Target, small ribosomal subunit protein bS6 from Candidatus Levybacteria: MRKYQLTLVTKSSDSAKKKAIDSVKGMLKAAKIEKEEELGEKDLAYSIKRETKGFYTNYLFSADSLPAGFEKRLNADENVLRFLVIKL

Starting nanobody (VHH), numbered sequentially along the chain: QVQLQESGGGLVQAGDSLRLSCAASGRTSSINYMGWFRQAPGKEREFVAGIDLSDGSTHYADFVKGRFTISRDNVKNTVYLQMNSLKPEDTAVYYCAAHKSLFLLIMGELYDYWGQGTQVTVSS

Predicted complex (target, then binder):
Amino acid sequence: MRKYQLTLVTKSSDSAKKKAIDSVKGMLKAAKIEKEEELGEKDLAYSIKRETKGFYTNYLFSADSLPAGFEKRLNADENVLRFLVIKL
Amino acid sequence: QVQLQESGGGLVQAGDSLRLSCAASGRTSSINYMGWFRQAPGKEREFVAGIDLSDGSTHYADFVKGRFTISRDNVKNTVYLQMNSLKPEDTAVYYCAAHKSLFLLIMGELYDYWGQGTQVTVSS
């Protein structure tokens, strides 16, 4: 098992945030999510997908490897503004 | 209510070393991580290094490539950035930053407290 950290930046509306978070948790269903922290809405340094603010959420999770196509699916999600995956 | 004060910046030549210090004061028990960012003229502020104040674990930006070391003195609430093998491309204002999150953060917008910065200039 390896530990990973995901920082997820979503559109700030409650529906967009929920859709993005549900998608992430669906992709991580075989992993063990050890921590989740909502860091809240922050101003973006520059607009992303026409948004000037984003909602930041962190996940610490354990898995043997990242799910297949994890980063590709996050890149394609219209509700995800930015993300960062760190292998710990 | 945390104040951060950087020191140790200056003008050096390529290949030299420099040690930056950041002293934290105020309600320092509320912060969990400290780190360093830098901003060169005309560029975006970028993460350099961070340290977890509870267990001392560290994380470095890829461009560091082992040249910089972050360390701490929890008794004095001070972190240090030892910068070795300096290059002209390391020229920037270096900022100390701190946050309350339970996570390592490398995105600057997530940091709660910032120092005013210290200039590091590396001449060729």

All structures and outcomes here are computed predictions, and none was measured at the bench.

## Trial 1: L110G

The swap L110G, in the binder's CDR3 loop, is expected to reduce affinity. The leucine rests against target L39, K42 and Y56, and with glycine in its place the binder can no longer be positioned reliably. Glycine removes the nonpolar side chain and loosens the backbone, either of which could explain the loss. L110 stays.

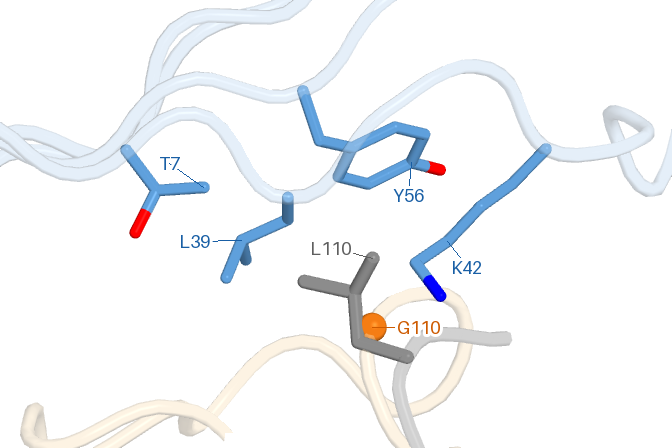
L110G with target T7, L39, K42 and Y56, showing the old side chain in gray, the new residue in orange and the target's residues in blue. Only one of the repeated predictions is pictured each time, with dashes for its possible hydrogen bonds; the text counts only contacts that most of the models share.

## Trial 2: I106M, M107Q and L110V

With I106M, M107Q and L110V together in CDR3, predicted binding is weaker. Beforehand, I106 touches target L84, M107 lies against target T7, Y56, R82 and L84, and L110 covers target L39, K42 and Y56. Afterward, the binder's placement is too uncertain to assign contacts. A polar glutamine or a shorter valine may suit these surfaces poorly, but the effects cannot be separated here. The starting design remains the best design so far.

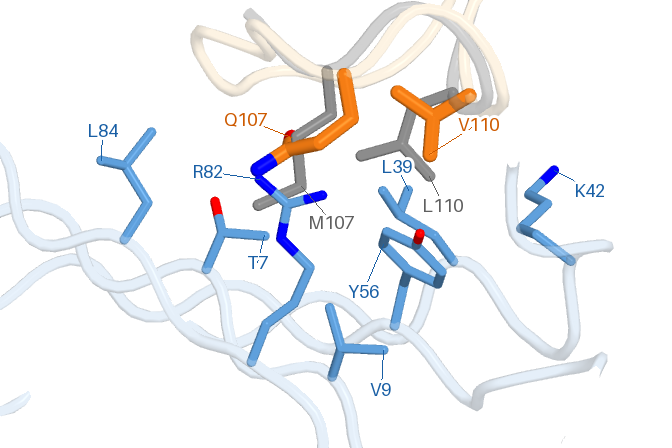
M107Q and L110V with target T7, V9, L39, K42, Y56, R82 and L84.

## Trial 3: L104F

L104F in CDR3 is predicted to be tolerated, with essentially no change in binding. Either residue hydrogen-bonds to target Q5 through its backbone, which may be why the side chain can vary. The phenylalanine also reaches target I86, and binder F103 picks up target E36, but the added contacts bring no clear benefit. The swap is not kept.

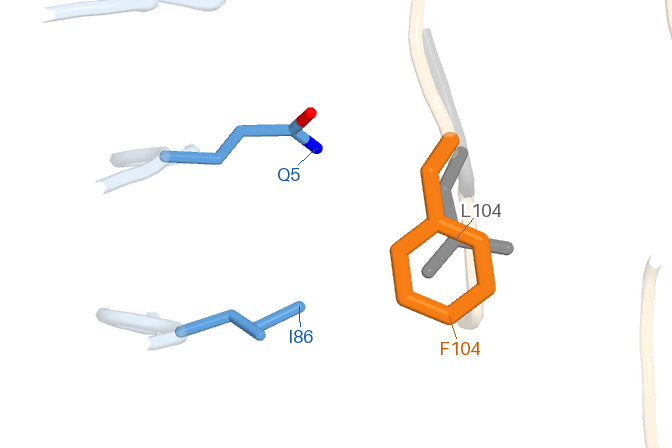
L104F beside target Q5 and I86.

## Trial 4: M107W

M107W is expected to enhance affinity. Tryptophan retains the methionine's contacts with target T7, Y56, R82 and L84 and extends to V9 and F83. Its broad, rigid ring probably covers this part of the target's strands more fully than a thin, flexible chain can. Elsewhere, binder F103 gains target E36 and binder L104 gains target I86, while binder E109 stops packing against target Y56. W107 is carried forward.

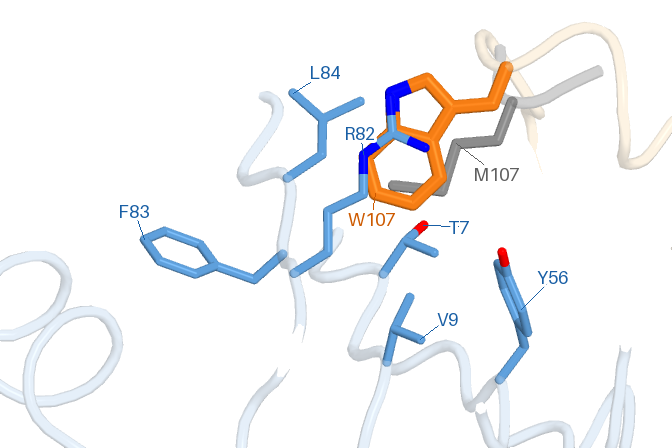
M107W among target T7, V9, Y56, R82, F83 and L84.

## Trial 5: Y33G

Predicted binding is stronger with Y33G, in CDR1. Neither residue touches the target consistently, so direct contacts do not explain the result. The differences appear in CDR3: the backbone of L102 gains a hydrogen bond to target E37, E109 settles against target Y56 again, and L104 loses target I86. Removing the bulky tyrosine may give CDR3 room to sit differently. G33 joins W107 in the best design so far.

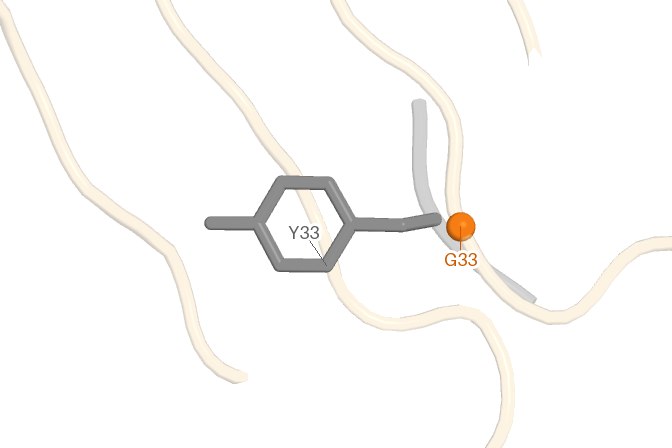
Y33G, with no target residue near enough to be drawn.

## Trial 6: W107L

W107L is expected to hurt. Where tryptophan spans target T7, V9, Y56, R82, F83 and L84, leucine reaches only L84. Being hydrophobic is apparently not enough here, and the side chain seems to need the reach and area to lie across neighboring strands. W107 stays.

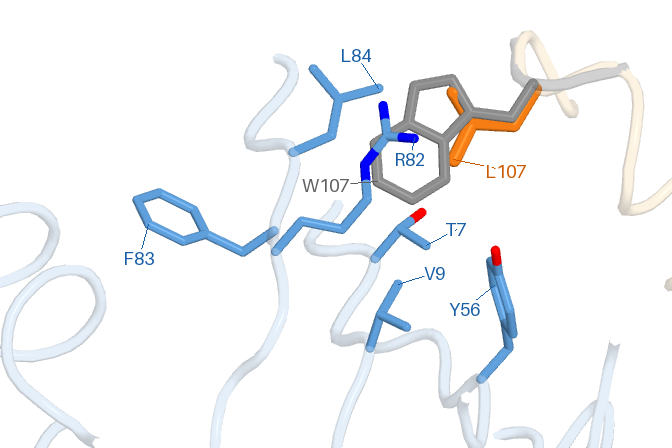
W107L with target T7, V9, Y56, R82, F83 and L84.

## Trial 7: W107M

Restoring the starting residue with W107M makes predicted binding weaker. Methionine still reaches target T7, V9, Y56, R82 and L84, missing only F83. With such similar neighbors, the tryptophan's advantage may lie as much in its flat surface and rigidity as in which residues it meets. The preference holds with either tyrosine or glycine at binder position 33, and W107 is retained.

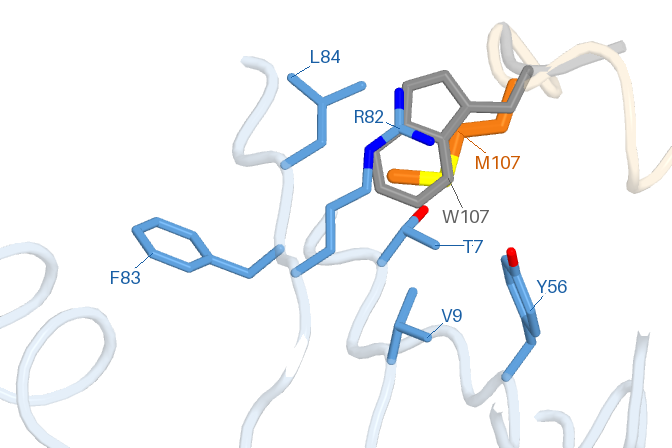
W107M against target T7, V9, Y56, R82, F83 and L84.

## Trial 8: W107E

W107E is predicted to be severely damaging. Glutamate forms a salt bridge with target R82 but gives up the ring's packing against target T7, V9, Y56, R82, F83 and L84. A charged group is costly to take out of water, and the ion pair probably cannot repay the loss of so much buried surface. The swap is dropped.

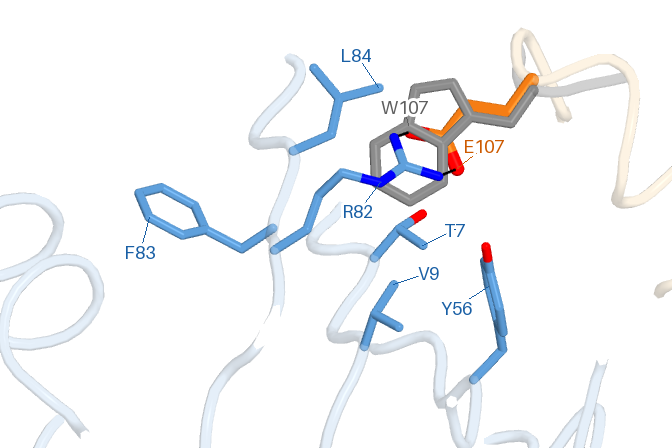
W107E near target T7, V9, Y56, R82, F83 and L84.

## Trial 9: I106T, W107E and D112N

Combining I106T, W107E and D112N in CDR3 is expected to reduce affinity sharply. In the best design so far, I106 meets target L84 and I86, W107 covers the patch around target Y56 and R82, and D112 has no lasting contact with the target. The variant has no dependable bound arrangement. W107E is very costly alone and may account for much of this, while the parts played by the other swaps are unknown. None is kept.

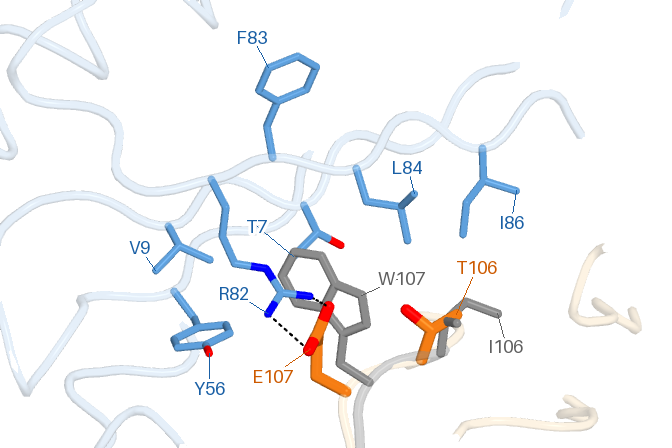
W107E and I106T with target T7, V9, Y56, R82, F83, L84 and I86.

## Trial 10: F103A

With F103A in CDR3, predicted binding is far weaker. The phenylalanine sits among target Q5, K35, E36, E37, N58, Y59 and L60, whereas alanine only grazes Q5, E37 and N58. Many of these neighbors are polar, but their carbon atoms can still form a seat for a ring, which a methyl group probably leaves mostly empty. New packing between binder L102 and target K35 does not compensate, and F103 stays.

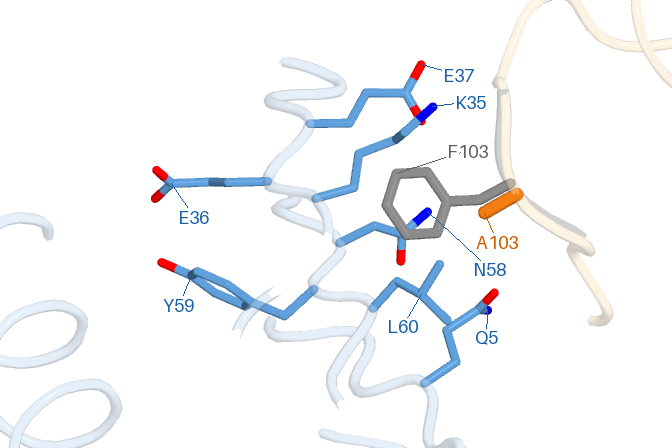
F103A among target Q5, K35, E36, E37, N58, Y59 and L60.

## Trial 11: L102E

L102E in CDR3 leaves predicted binding about the same. The leucine's backbone hydrogen bonds to target K35 and E37 give way to a salt bridge between the glutamate and K35. The trade may simply be even, as salt bridges near solvent often add little. The best design so far keeps L102.

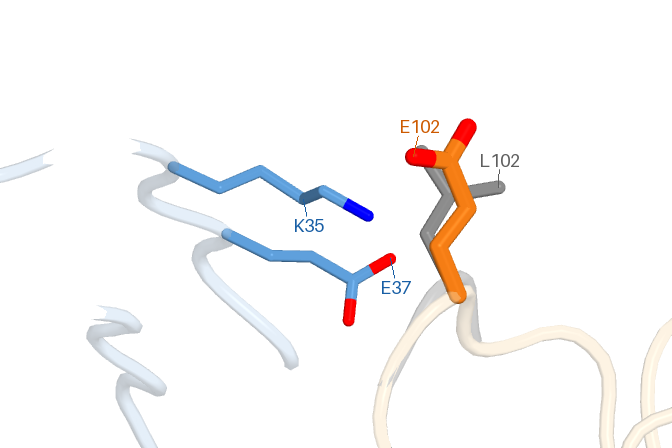
L102E beside target K35 and E37.

## Trial 12: L102P, L104F and I106L

Together, L102P, L104F and I106L are predicted to be highly advantageous. P102 only brushes target K35 and E37, losing the leucine's backbone hydrogen bonds. F104 keeps the backbone bond to target Q5 and adds contact with target L88, while L106 meets target L84 and I86 as the isoleucine does.

These modest contact changes do not fully explain so large a gain. Proline may stiffen the loop in a useful shape, and leucine may fit more snugly, but this trial cannot divide the credit. L104F alone makes no clear difference in the starting design. All three swaps are carried forward.

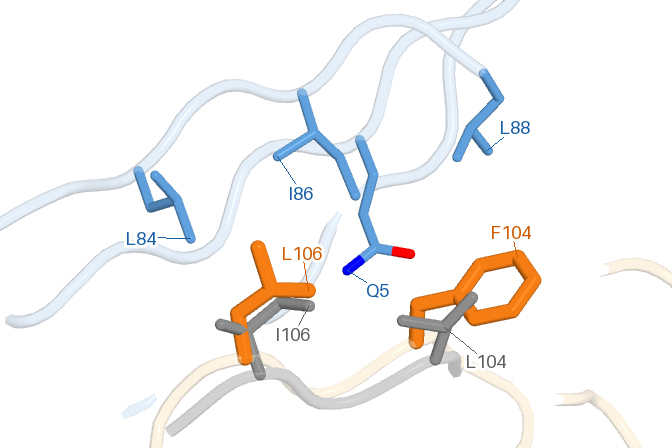
I106L and L104F with target Q5, L84, I86 and L88.

## Trial 13: S101V, F104L and L106F

The CDR3 swaps S101V, F104L and L106F are together expected to hurt a great deal. V101 touches target L39 but lacks the serine's hydrogen bond to target E37. L104 keeps its backbone bond to target Q5 and loses target L88, and F106 still lies against target L84 and I86. The missing hydroxyl, the lost ring at 104 or crowding at 106 could each contribute. All three swaps are set aside.

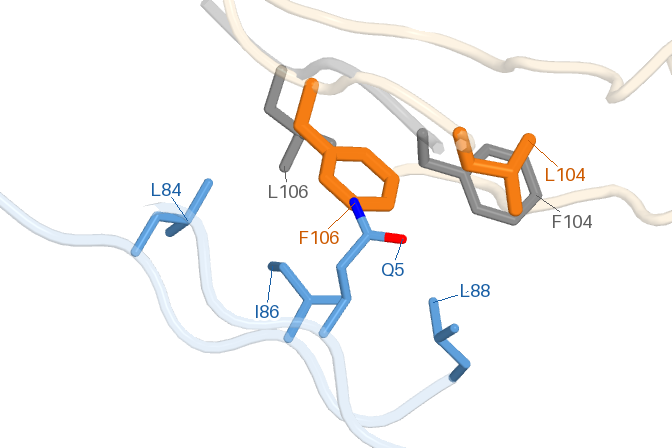
L106F and F104L with target Q5, L84, I86 and L88.

## Trial 14: G33Y, L106P and W107M

When G33Y, L106P and W107M come together, predicted binding is much weaker. The binder has no trustworthy placement, so the contacts of L106 with target L84 and I86, and of W107 with the adjoining patch, cannot be followed. G33Y, which has no steady contact to lose, and W107M both undo earlier gains. Proline at 106 may also distort the loop, though its share is not isolated. The best design so far is unchanged.

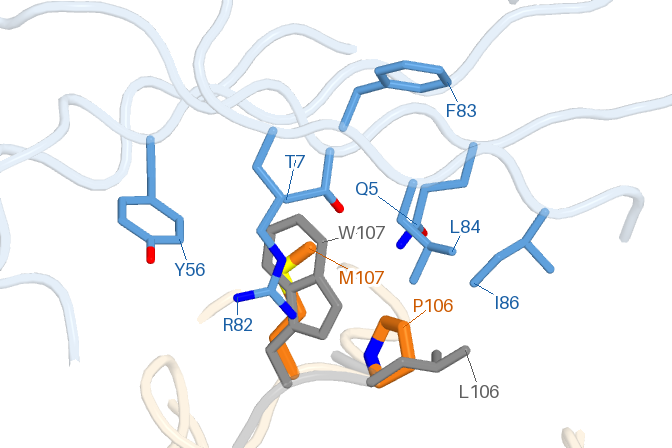
W107M and L106P with target Q5, T7, Y56, R82, F83, L84 and I86.

## Trial 15: L110V

On its own, L110V is expected to reduce affinity greatly. Valine holds on to target L39 and Y56 but loses the leucine's contact with target K42. It is a carbon smaller and branches right beside the backbone, so it probably cannot fill the same space. L110 is retained.

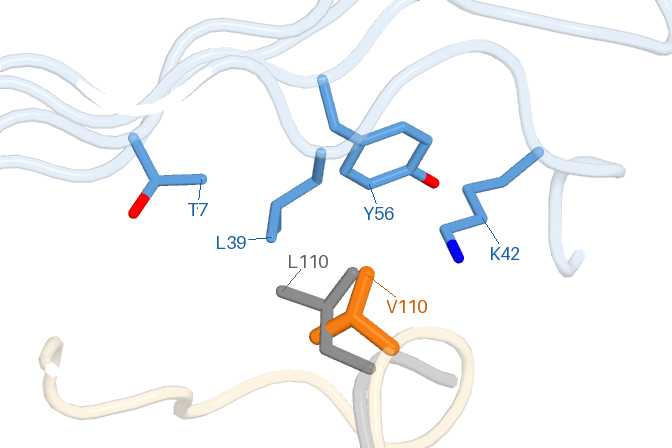
L110V near target T7, L39, K42 and Y56.

## Trial 16: F103R

F103R is predicted to be very damaging. Arginine keeps target L60 and reaches L88, but loses the ring's contacts with target Q5, K35, E36, E37, N58 and Y59. It forms no salt bridge with either glutamate, and new contact between binder P102 and target K35 does not rescue it. Taken with F103A, this suggests the site rewards a broad nonpolar ring despite the charges around it. F103 stays.

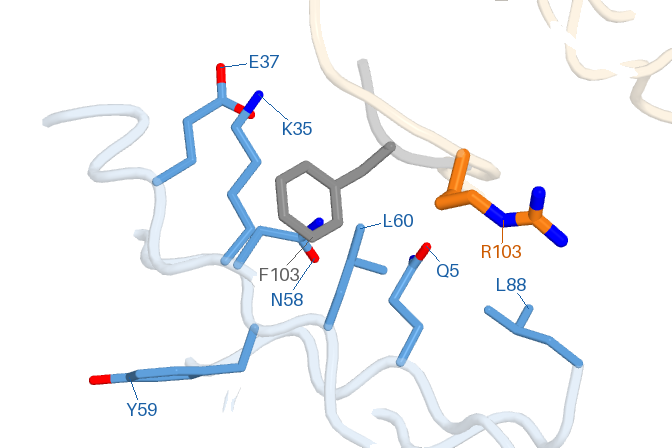
F103R with target Q5, K35, E37, N58, Y59, L60 and L88.

## Trial 17: L106I

Reverting with L106I makes predicted binding far weaker. Leucine touches target L84 and I86, while isoleucine here touches only L84. The two are isomers, which points to shape as the cause. Isoleucine does reach target I86 in an earlier design, so its fit probably depends on the surrounding loop. This isolates L106 as important to the gain in trial 12, at least alongside P102 and F104, and it is kept.

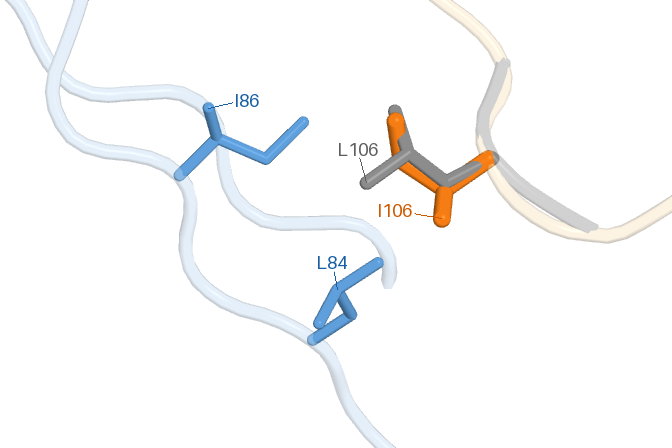
L106I beside target L84 and I86.

## Trial 18: L110I

L110I is expected to hurt. Isoleucine preserves the contacts with target K42 and Y56 but loses target L39. Like valine, it branches next to the backbone and covers only part of the patch, suggesting that leucine's more distant branch lets it reach target L39 and K42 at once. L110 stays.

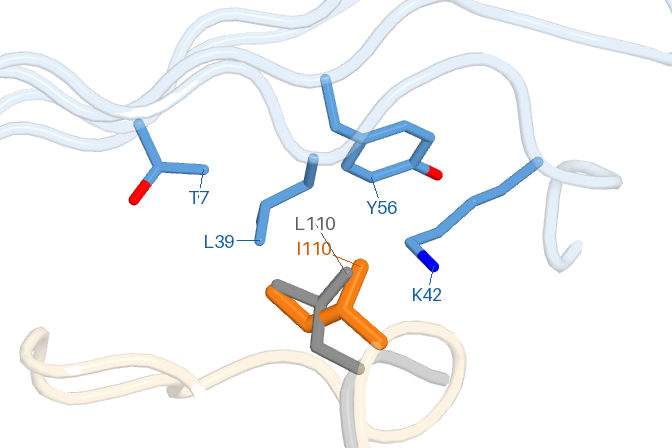
L110I with target T7, L39, K42 and Y56.

## The final design

The best design overall comes from trial 12: QVQLQESGGGLVQAGDSLRLSCAASGRTSSINGMGWFRQAPGKEREFVAGIDLSDGSTHYADFVKGRFTISRDNVKNTVYLQMNSLKPEDTAVYYCAAHKSPFFLLWGELYDYWGQGTQVTVSS

It carries Y33G, L102P, L104F, I106L and M107W, and its predicted binding is far stronger than that of the starting design. The interface is modelled with confidence and is formed almost entirely by CDR3, with H59 of CDR2 also resting against target I86.

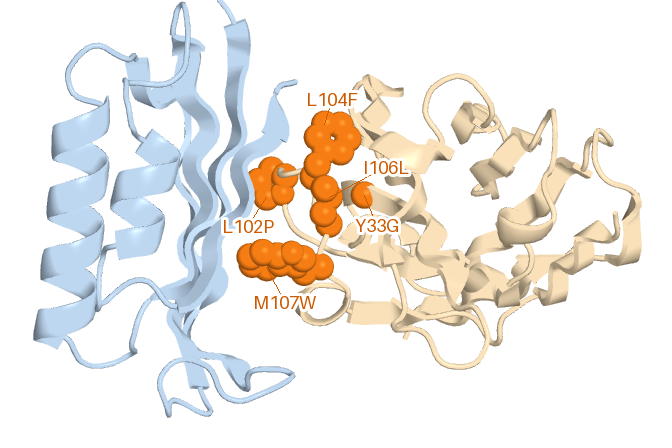
The whole final complex, with the target in pale blue, the binder in pale orange and the side chains that differ from the start as orange spheres.

## What this target wants from a binder

The predictions favor a CDR3 that lays large nonpolar side chains across the target's strands. Aromatic residues anchor it, with F103 in the site lined by target Q5, K35 to E37 and N58 to L60, and W107 over target T7, V9, Y56 and R82 to L84. Leucine is preferred at binder 106, against target L84 and I86, and at binder 110, against target L39, K42 and Y56.

Polar contacts surround this core, though their individual worth is untested. Binder S101 hydrogen-bonds to target E37, the backbone of binder F104 bonds to target Q5, and binder E109 pairs with target Y56 and R82. Binder positions 102 and 104 appear more forgiving, with proline and phenylalanine in the favored combination. Glycine is preferred to tyrosine at binder 33, probably through an indirect effect.

The predictions argue against shrinking the aromatic anchors or replacing them with charged residues, even where the target offers an opposite charge. They also disfavor isoleucine at binder 106 and glycine, valine or isoleucine at 110, where even a conservative swap is expected to reduce affinity.